Side-chain substitutions in a nanobody against a phage connector protein

A lysine stands out from one helix of the phage gp6-like head-tail connector protein, placing a positive charge beside a greasy patch of valine and leucine. This helix and a neighboring stretch of helix and loop form the target site for a nanobody (VHH).

Target sequence: MSVIDLATAKALLDVTHGFDDVKLQVLLDGAEAEAASYMNRPDLRGPWHAEGDSNSPPSSESAVPADVVLGVMLLMQAVYQAPPDDVPKLRAAAEVKLSPRRLGMGV

Starting nanobody sequence: EVQLVESGGGLVQPGRSLTLSCAASGFTDSRIIYGWYRQAPGKQRELVAAIFLGFTDYADSVKGRFTISRDNAKNSIYLQMNSLRPEDTALYYCAADNLTLRKDYWGQGTQVTVSS

Here is the predicted structure of the unmutated complex.
């Protein structure tokens, strides 16, 4: 079960139909797991610092940060829509979005 | 050569269970969505269960009753169908969507009939 709503993911991918929902859900789950792994997190449930403020206390009540959502969506686009030649660029862009939220980086 | 072969269909009474099996051979890529589709007479084919990298999802009409699983060692995909209803009567297909090649593969189907 994803933390990002499937409806949100579909809106960002411009998918307006419902007949791929079962497939899109498992793709979203896979993309979230990959993003979490890249950030050294078990999942996307938090806790999160407020956006742009790594000095604030992290909170489990905070929404998934917009940069994390975008990173997940780039990974999902790479699997669902992108031509094979574009996949490396999309994956690199996803890492740029996720990198500020990585844990365990030594400081 | 890619092959998907379904088995386990049959005639059952409402409220009973069946397990469908799908032997998958010839696949070398790990980026494959496996799924069970069904098509009843006069209806469009629908995806009722999917599995990708251990993640699963189900159509609302079967949630809580059907369970998809995969055994990587046996290259097999299963659909456990519990609490069967007459509306589950359909031809059930195992399918594989290779996300790298953007290509779908289909089995021949196995019939499930739920009738009192």
């Amino acid at each position: 079960m994803s933390v990002i709503d499937l409806a949100t993911a579909k809106a960002l991918l411009d998918v307006t139909h419902g007949f791929d929902d079962v497939k899109l859900q498992v793709l979203l789950d896979g993309a979230e797991a990959e993003a979490a792994s890249y950030m050294n997190r078990p999942d996307l449930r938090g806790p999160w610092h407020a956006e742009g403020d790594s000095n604030s206390p992290p909170s489990s009540e905070s929404a998934v940060p917009a940069d994390v959502v975008l990173g997940v969506m780039l990974l999902m686009q790479a699997v669902y829509q992108a031509p094979p030649d574009d996949v490396p660029k999309l994956r690199a862009a996803a890492e740029v979005k996720l990198s500020p939220r990585r844990l365990g980086m030594g400081v | 050569e890619v092959q998907l072969v379904e088995s386990g269909g049959g005639l059952v009474q409402p409220g009973r269970s069946l397990t469908l099996s799908c032997a998958a051979s010839g696949f070398t890529d790990s980026r494959i969505i496996y799924g069970w589709y069904r098509q009843a007479p006069g209806k469009q084919r629908e995806l009722v269960a999917a599995i990708f990298l251990g993640f699963t999802d189900y159509a609302d009409s079967v949630k809580g009753r059907f369970t998809i699983s995969r055994d990587n060692a046996k290259n097999s995909i299963y659909l456990q169908m519990n609490s069967l209803r007459p509306e589950d009567t359909a031809l059930y297909y195992c399918a594989a969507d290779n996300l790298t090649l953007r290509k779908d593969y289909w089995g021949q189907g196995t019939q499930v009939t739920v009738s009192s």

Residues are numbered sequentially along each chain, not by an antibody convention. Every structure and every change in binding here is a computed prediction, untested by experiment. Each design is made from, and compared with, the best one so far, called the parent sequence. Substitutions are always in the binder.

The first design is F52->M/R102->Y. F52, in CDR2, rests on target V26 and L27, while R102, in CDR3, lies against target Q81 and hydrogen-bonds to the backbone of Q81 and A82. Predicted affinity falls sharply. No reliable binding arrangement emerges, so there are no new contacts to read, and the loss cannot be assigned to either substitution.

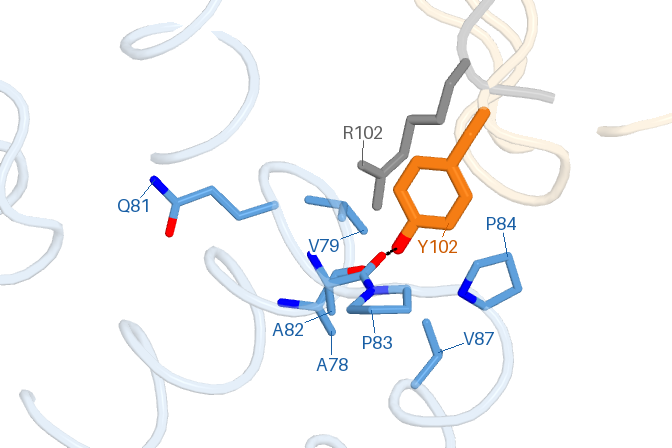
R102->Y near target Q81, A82 and P84, with the old side chain gray, the new one orange and target residues blue. Dashes in these pictures mark polar contacts in a single prediction; only those that persist from model to model count as bonds in the text.

D97->E changes a CDR3 aspartate that forms a salt bridge with the target lysine, K23. The calculation favors this design. E97 keeps the bridge, and elsewhere binder I33 gains contact with target V26 and binder L99 with target L27, although binder R31 comes near the like-charged target R91. Glutamate's extra methylene may let the charges pair while the neighboring hydrophobic groups settle closer. E97 enters the parent sequence.

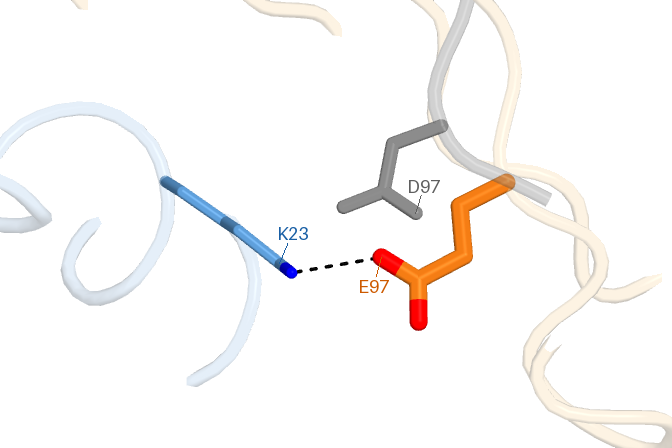
D97->E beside target K23.

F52->K replaces a ring that now covers target V26, L27 and G30. The design is strongly disfavored, and the model cannot place the nanobody with confidence. A likely reason is that lysine offers no broad, flat face and brings a charge that is costly to bury against a nonpolar patch.

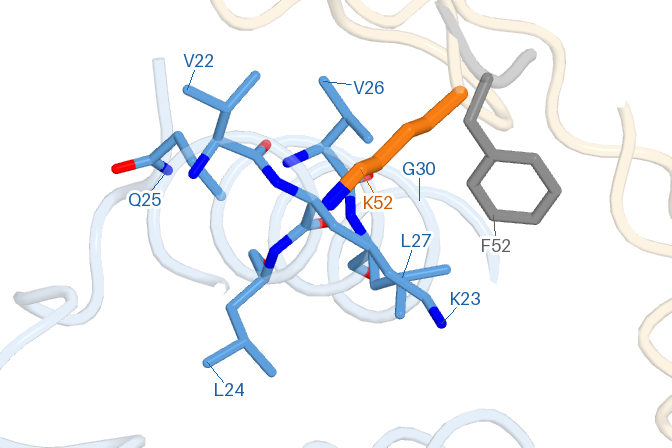
F52->K, laid onto the parent's pose, near target V26, L27 and G30.

Next comes D57->T/R102->K. D57, in CDR2, touches target V22 and Q25. R102 now hydrogen-bonds to the target backbone at Y80, Q81 and A82 and leans on Y80, Q81 and P84. Predicted affinity is about unchanged, and the parent sequence stays. T57 bonds to the backbone of target V22 and contacts V22 and V26, while K102 bonds to the backbone of target A78, V79 and A82 and touches P84. Binder R31 and L53 gain contact with target R91 and E34 respectively, and binder A50 leaves target V26. Lysine seems able to stand in as a positive hydrogen-bond donor, though the two substitutions could offset each other.

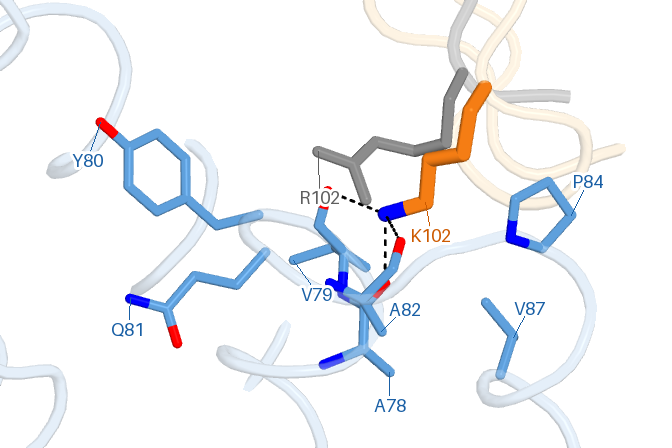
R102->K near target A78, V79, A82 and P84.

R102->Y is then made alone, replacing the arginine that bonds to the target backbone from Y80 to A82. Predicted affinity falls. Y102 keeps a backbone bond to target A82 and contact with P84, but loses Y80 and Q81. A neutral hydroxyl on a rigid ring probably cannot engage a run of carbonyl oxygens as arginine's flexible, charged side chain can.

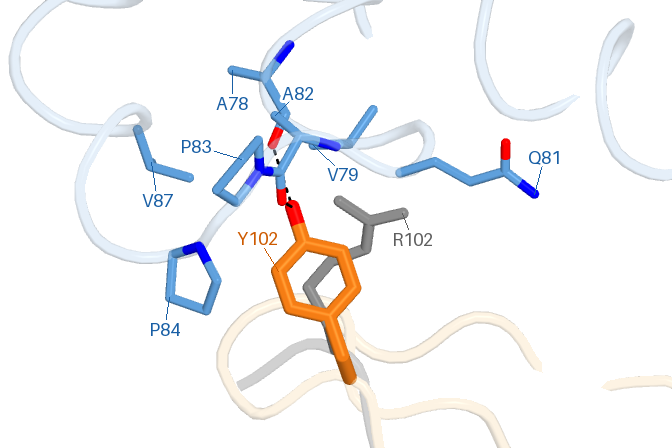
R102->Y near target Q81, A82 and P84.

R31->Q alters a CDR1 arginine that forms a salt bridge with target E34 but also sits close to the positive target R91. The calculation has no real preference, so the parent sequence keeps R31. Q31 only grazes target V79. Removing an attraction and a repulsion together may leave the balance roughly where it was.

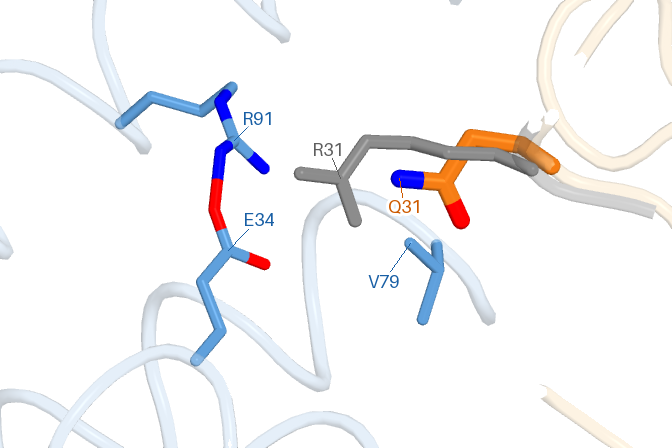
R31->Q with target E34, V79 and R91.

In F55->W, the original CDR2 ring lies across target D29, G30 and A33. A large drop in predicted affinity follows. W55 reaches D29 and A33 but no longer G30. Farther away, binder L99 loses target L27, and binder R102 loses its backbone bonds to target Y80 and Q81. Glycine has no side chain and leaves a shallow hollow on a helix, so the larger indole may fit poorly there and shift the whole nanobody.

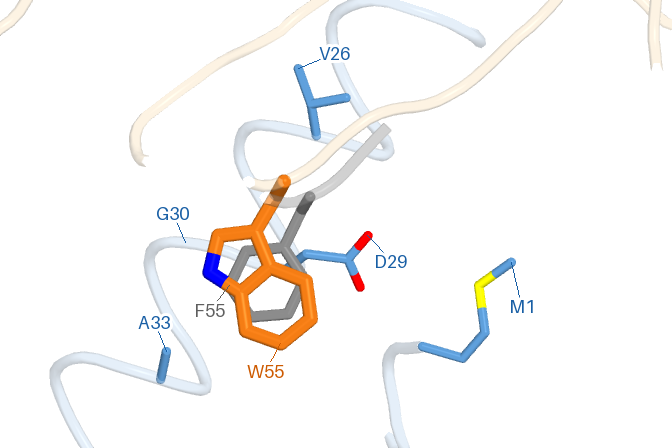
F55->W near target D29, G30 and A33.

R102->E reverses the charge of the side chain that bonds to the backbone of target Y80, Q81 and A82. This is disfavored by the calculation. E102 retains only the contact with target P84, while binder I33 parts from target V26 and binder L99 from target L27 and V79. A carboxylate cannot donate hydrogen bonds, and backbone carbonyl oxygens probably repel it.

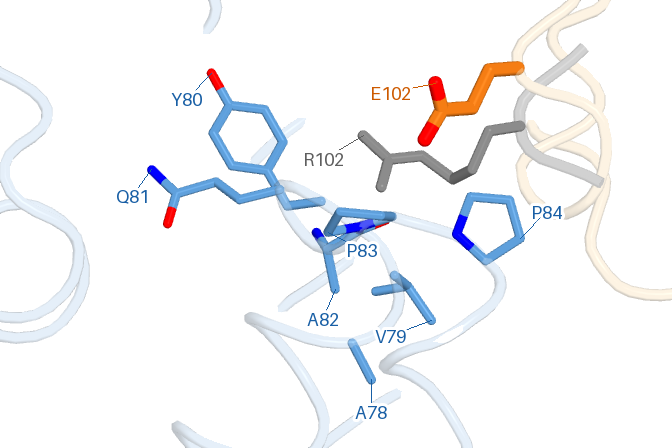
R102->E beside the target stretch from A78 to P84.

F55->Y/D57->R changes both the ring over target D29, G30 and A33 and the aspartate against target V22 and Q25. Predicted affinity holds about level, and neither substitution is carried forward. Y55 keeps the same contacts as phenylalanine, suggesting that a six-membered ring suits the hollow. R57 lies along target Q25 and V26 and forms a salt bridge with D29, while binder A50 loses target V26. An exposed salt bridge often gains little over contact with water, which may apply here, although the two effects are not separated.

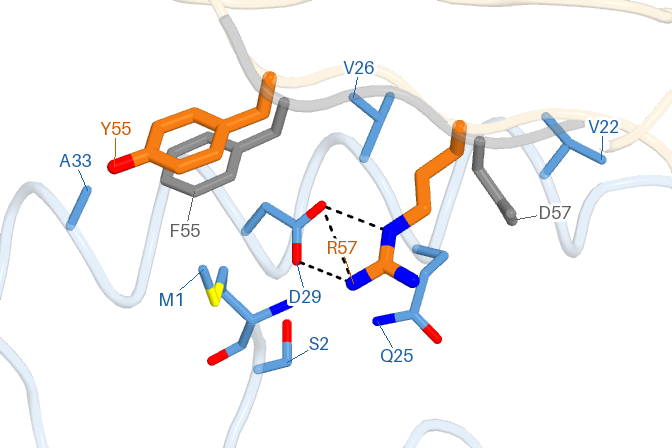
F55->Y/D57->R near target Q25, V26, D29 and A33.

R102->D puts a short acid in place of the arginine that reaches target Y80, Q81, A82 and P84. Computed affinity falls. D102 makes no lasting contact with the target, presumably because it shares glutamate's inability to donate hydrogen bonds and has even less reach.

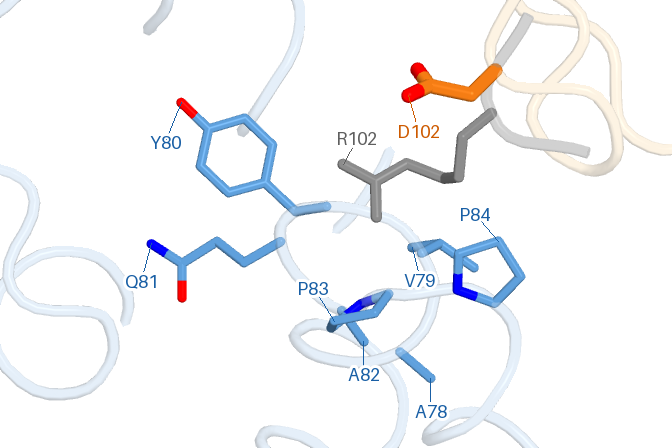
R102->D beside the target stretch from A78 to P84.

T100->Q changes a CDR3 residue that merely brushes target P84. The prediction is essentially the same, and T100 stays. Q100 also only skims P84, so this position appears too peripheral for the exchange to matter.

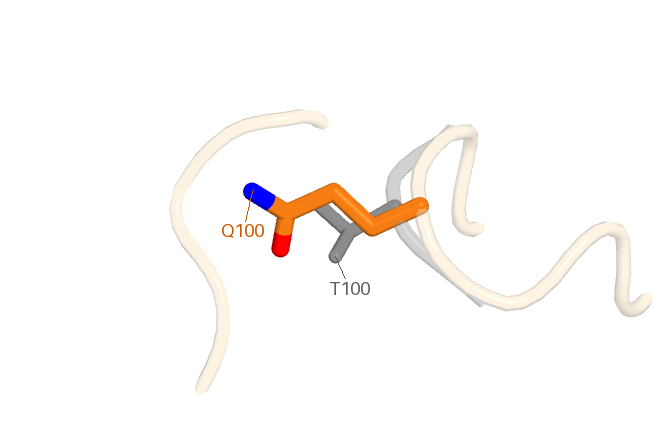
T100->Q, with no target residue close enough to be drawn.

F52->V/R102->L replaces the ring on target V26, L27 and G30 along with the arginine bonded to the target backbone from Y80 to A82. The calculation strongly disfavors the pair and finds no dependable pose. Valine is probably too small to cover the patch, and leucine's side chain cannot form hydrogen bonds, but the share of each in the loss is unknown.

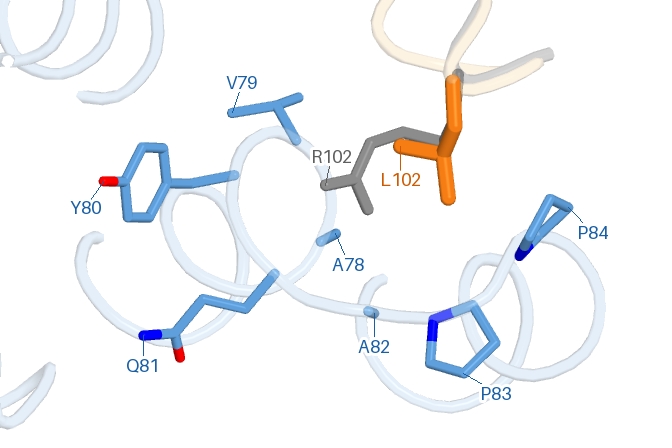
R102->L, laid onto the parent's pose, near target Y80, Q81, A82 and P84.

F55->L exchanges the ring spanning target D29, G30 and A33 for a branched aliphatic side chain. Predicted affinity falls steeply. L55 touches only D29, binder A50 loses target V26, and binder L99 loses target L27 and V79. Hydrophobicity alone seems insufficient: taken with tryptophan, the result suggests that this surface needs a flat group of a particular size.

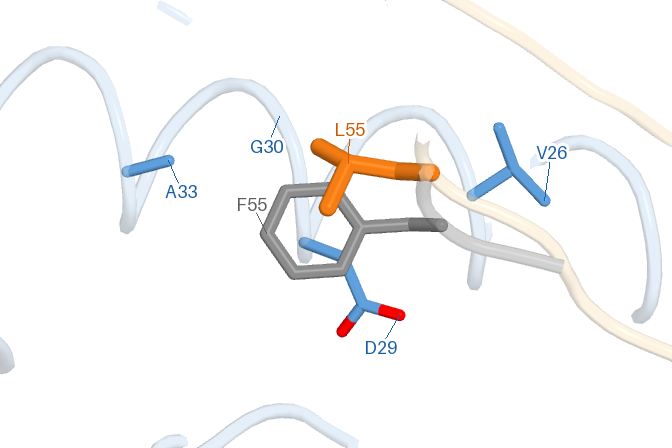
F55->L near target D29, G30 and A33.

F52->Y adds a hydroxyl to the ring resting on target V26, L27 and G30. Predicted affinity rises. Y52 covers the same residues, while binder R102 gains a backbone bond to target A78 and gives up the one to Q81. Keeping the aromatic ring likely preserves the fit, but the local contacts do not explain the gain. Y52 joins E97 in the parent sequence.

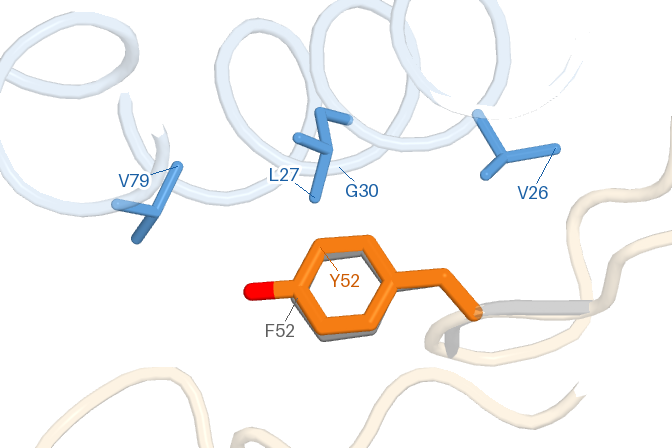
F52->Y with target V26, L27, G30 and V79.

F55->D places an acid where the ring meets target D29, G30 and A33. The result is heavily disfavored by the calculation. D55 contacts only D29, bringing like charges together, and binder L99 loses target L27. Repulsion probably adds to the cost, though the leucine design suggests that losing the ring is already very damaging.

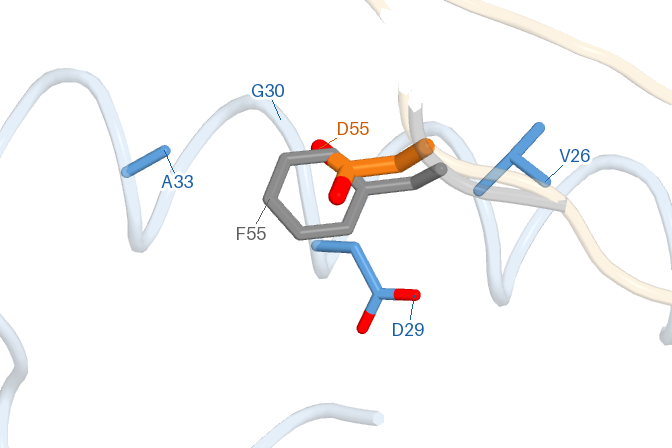
F55->D near target D29, G30 and A33.

D57->N/L99->R alters the aspartate against target V22 and Q25 and the CDR3 leucine that touches target L27 and V79. Together they raise predicted affinity. N57 keeps the old contacts and adds a hydrogen bond to the V22 backbone. R99 stays against V79 and bonds to the backbone of target V79 and Y80. Binder I33 and A50 lose target V26, and binder R102 loses a backbone bond to target V79. The new donors may outweigh those losses, but neither substitution can be credited alone. Both pass into the parent sequence.

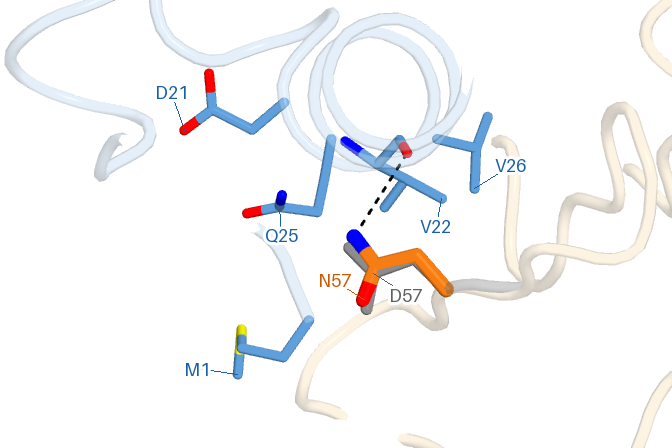
D57->N near target V22, Q25 and V26.

I33->M/N57->I changes the CDR1 isoleucine lying on target K23 and L27, and the asparagine that touches target V22 and Q25 and bonds to the V22 backbone. Predicted affinity drops by a wide margin, and the modelled complex is too uncertain to yield contacts. Isoleucine at 57 cannot make a side-chain hydrogen bond, and flexible methionine at 33 may pack less snugly. Either or both could be responsible.

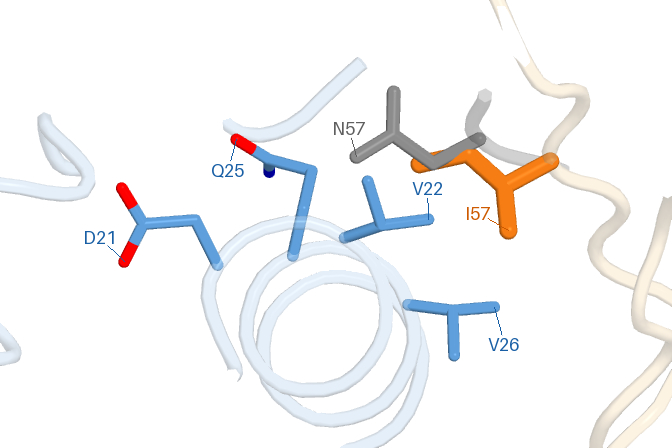
N57->I near target D21, V22, Q25 and V26.

R31->D/L53->T replaces the arginine near target E34 and R91 and a CDR2 leucine that sits on target G30. The calculation disfavors this design. D31 has no bridge to E34 and scarcely reaches target V79, while T53 makes only glancing contact with G30. Since glutamine at 31 gives up the bridge without a clear cost, the likelier causes are an acid near target E34 or thinner cover over G30, which this design cannot distinguish.

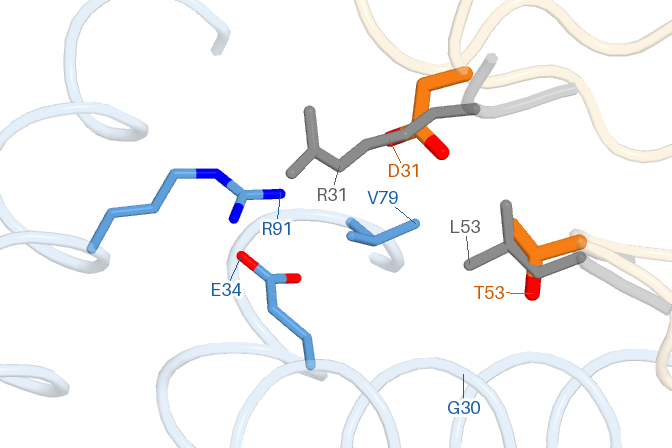
R31->D/L53->T with target G30, E34, V79 and R91.

The best design overall carries F52->Y/D57->N/D97->E/L99->R. Its predicted affinity is far above that of the starting nanobody, and its interface is modelled with confidence.

Final sequence: EVQLVESGGGLVQPGRSLTLSCAASGFTDSRIIYGWYRQAPGKQRELVAAIYLGFTNYADSVKGRFTISRDNAKNSIYLQMNSLRPEDTALYYCAAENRTLRKDYWGQGTQVTVSS

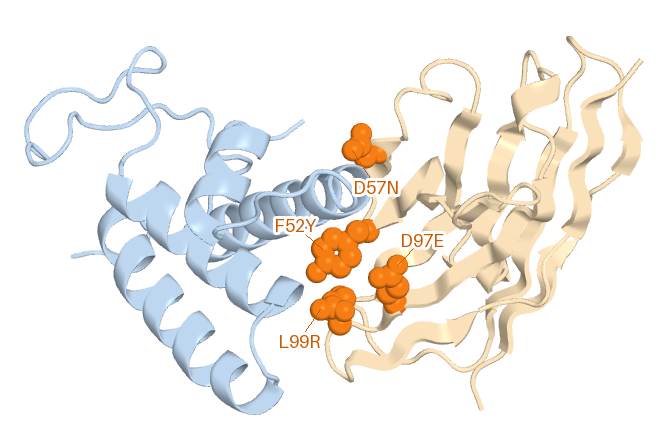
The whole final complex, with the target pale blue, the binder pale orange and the side chains that differ from the start as orange spheres.

The predictions favor a binder that lays aromatic rings along the target helix from V26 to A33. Tyrosine is preferred at binder position 52. Position 55 suits phenylalanine, with tyrosine tolerated in the one pairing tried. Around these rings, binder I33, L47 and L53 supply nonpolar contact, though none is tested alone, and glutamate at 97 is preferred to aspartate as the partner of target K23.

The calculation also favors hydrogen-bond donors facing the target backbone: asparagine at binder position 57 together with arginine at 99, and a long positive side chain at 102, arginine or possibly lysine. Binder positions 31 and 100 accept glutamine with little predicted effect. The choices to avoid, by these predictions, are lysine at 52; tryptophan, leucine or aspartate at 55; and an acid or tyrosine at 102.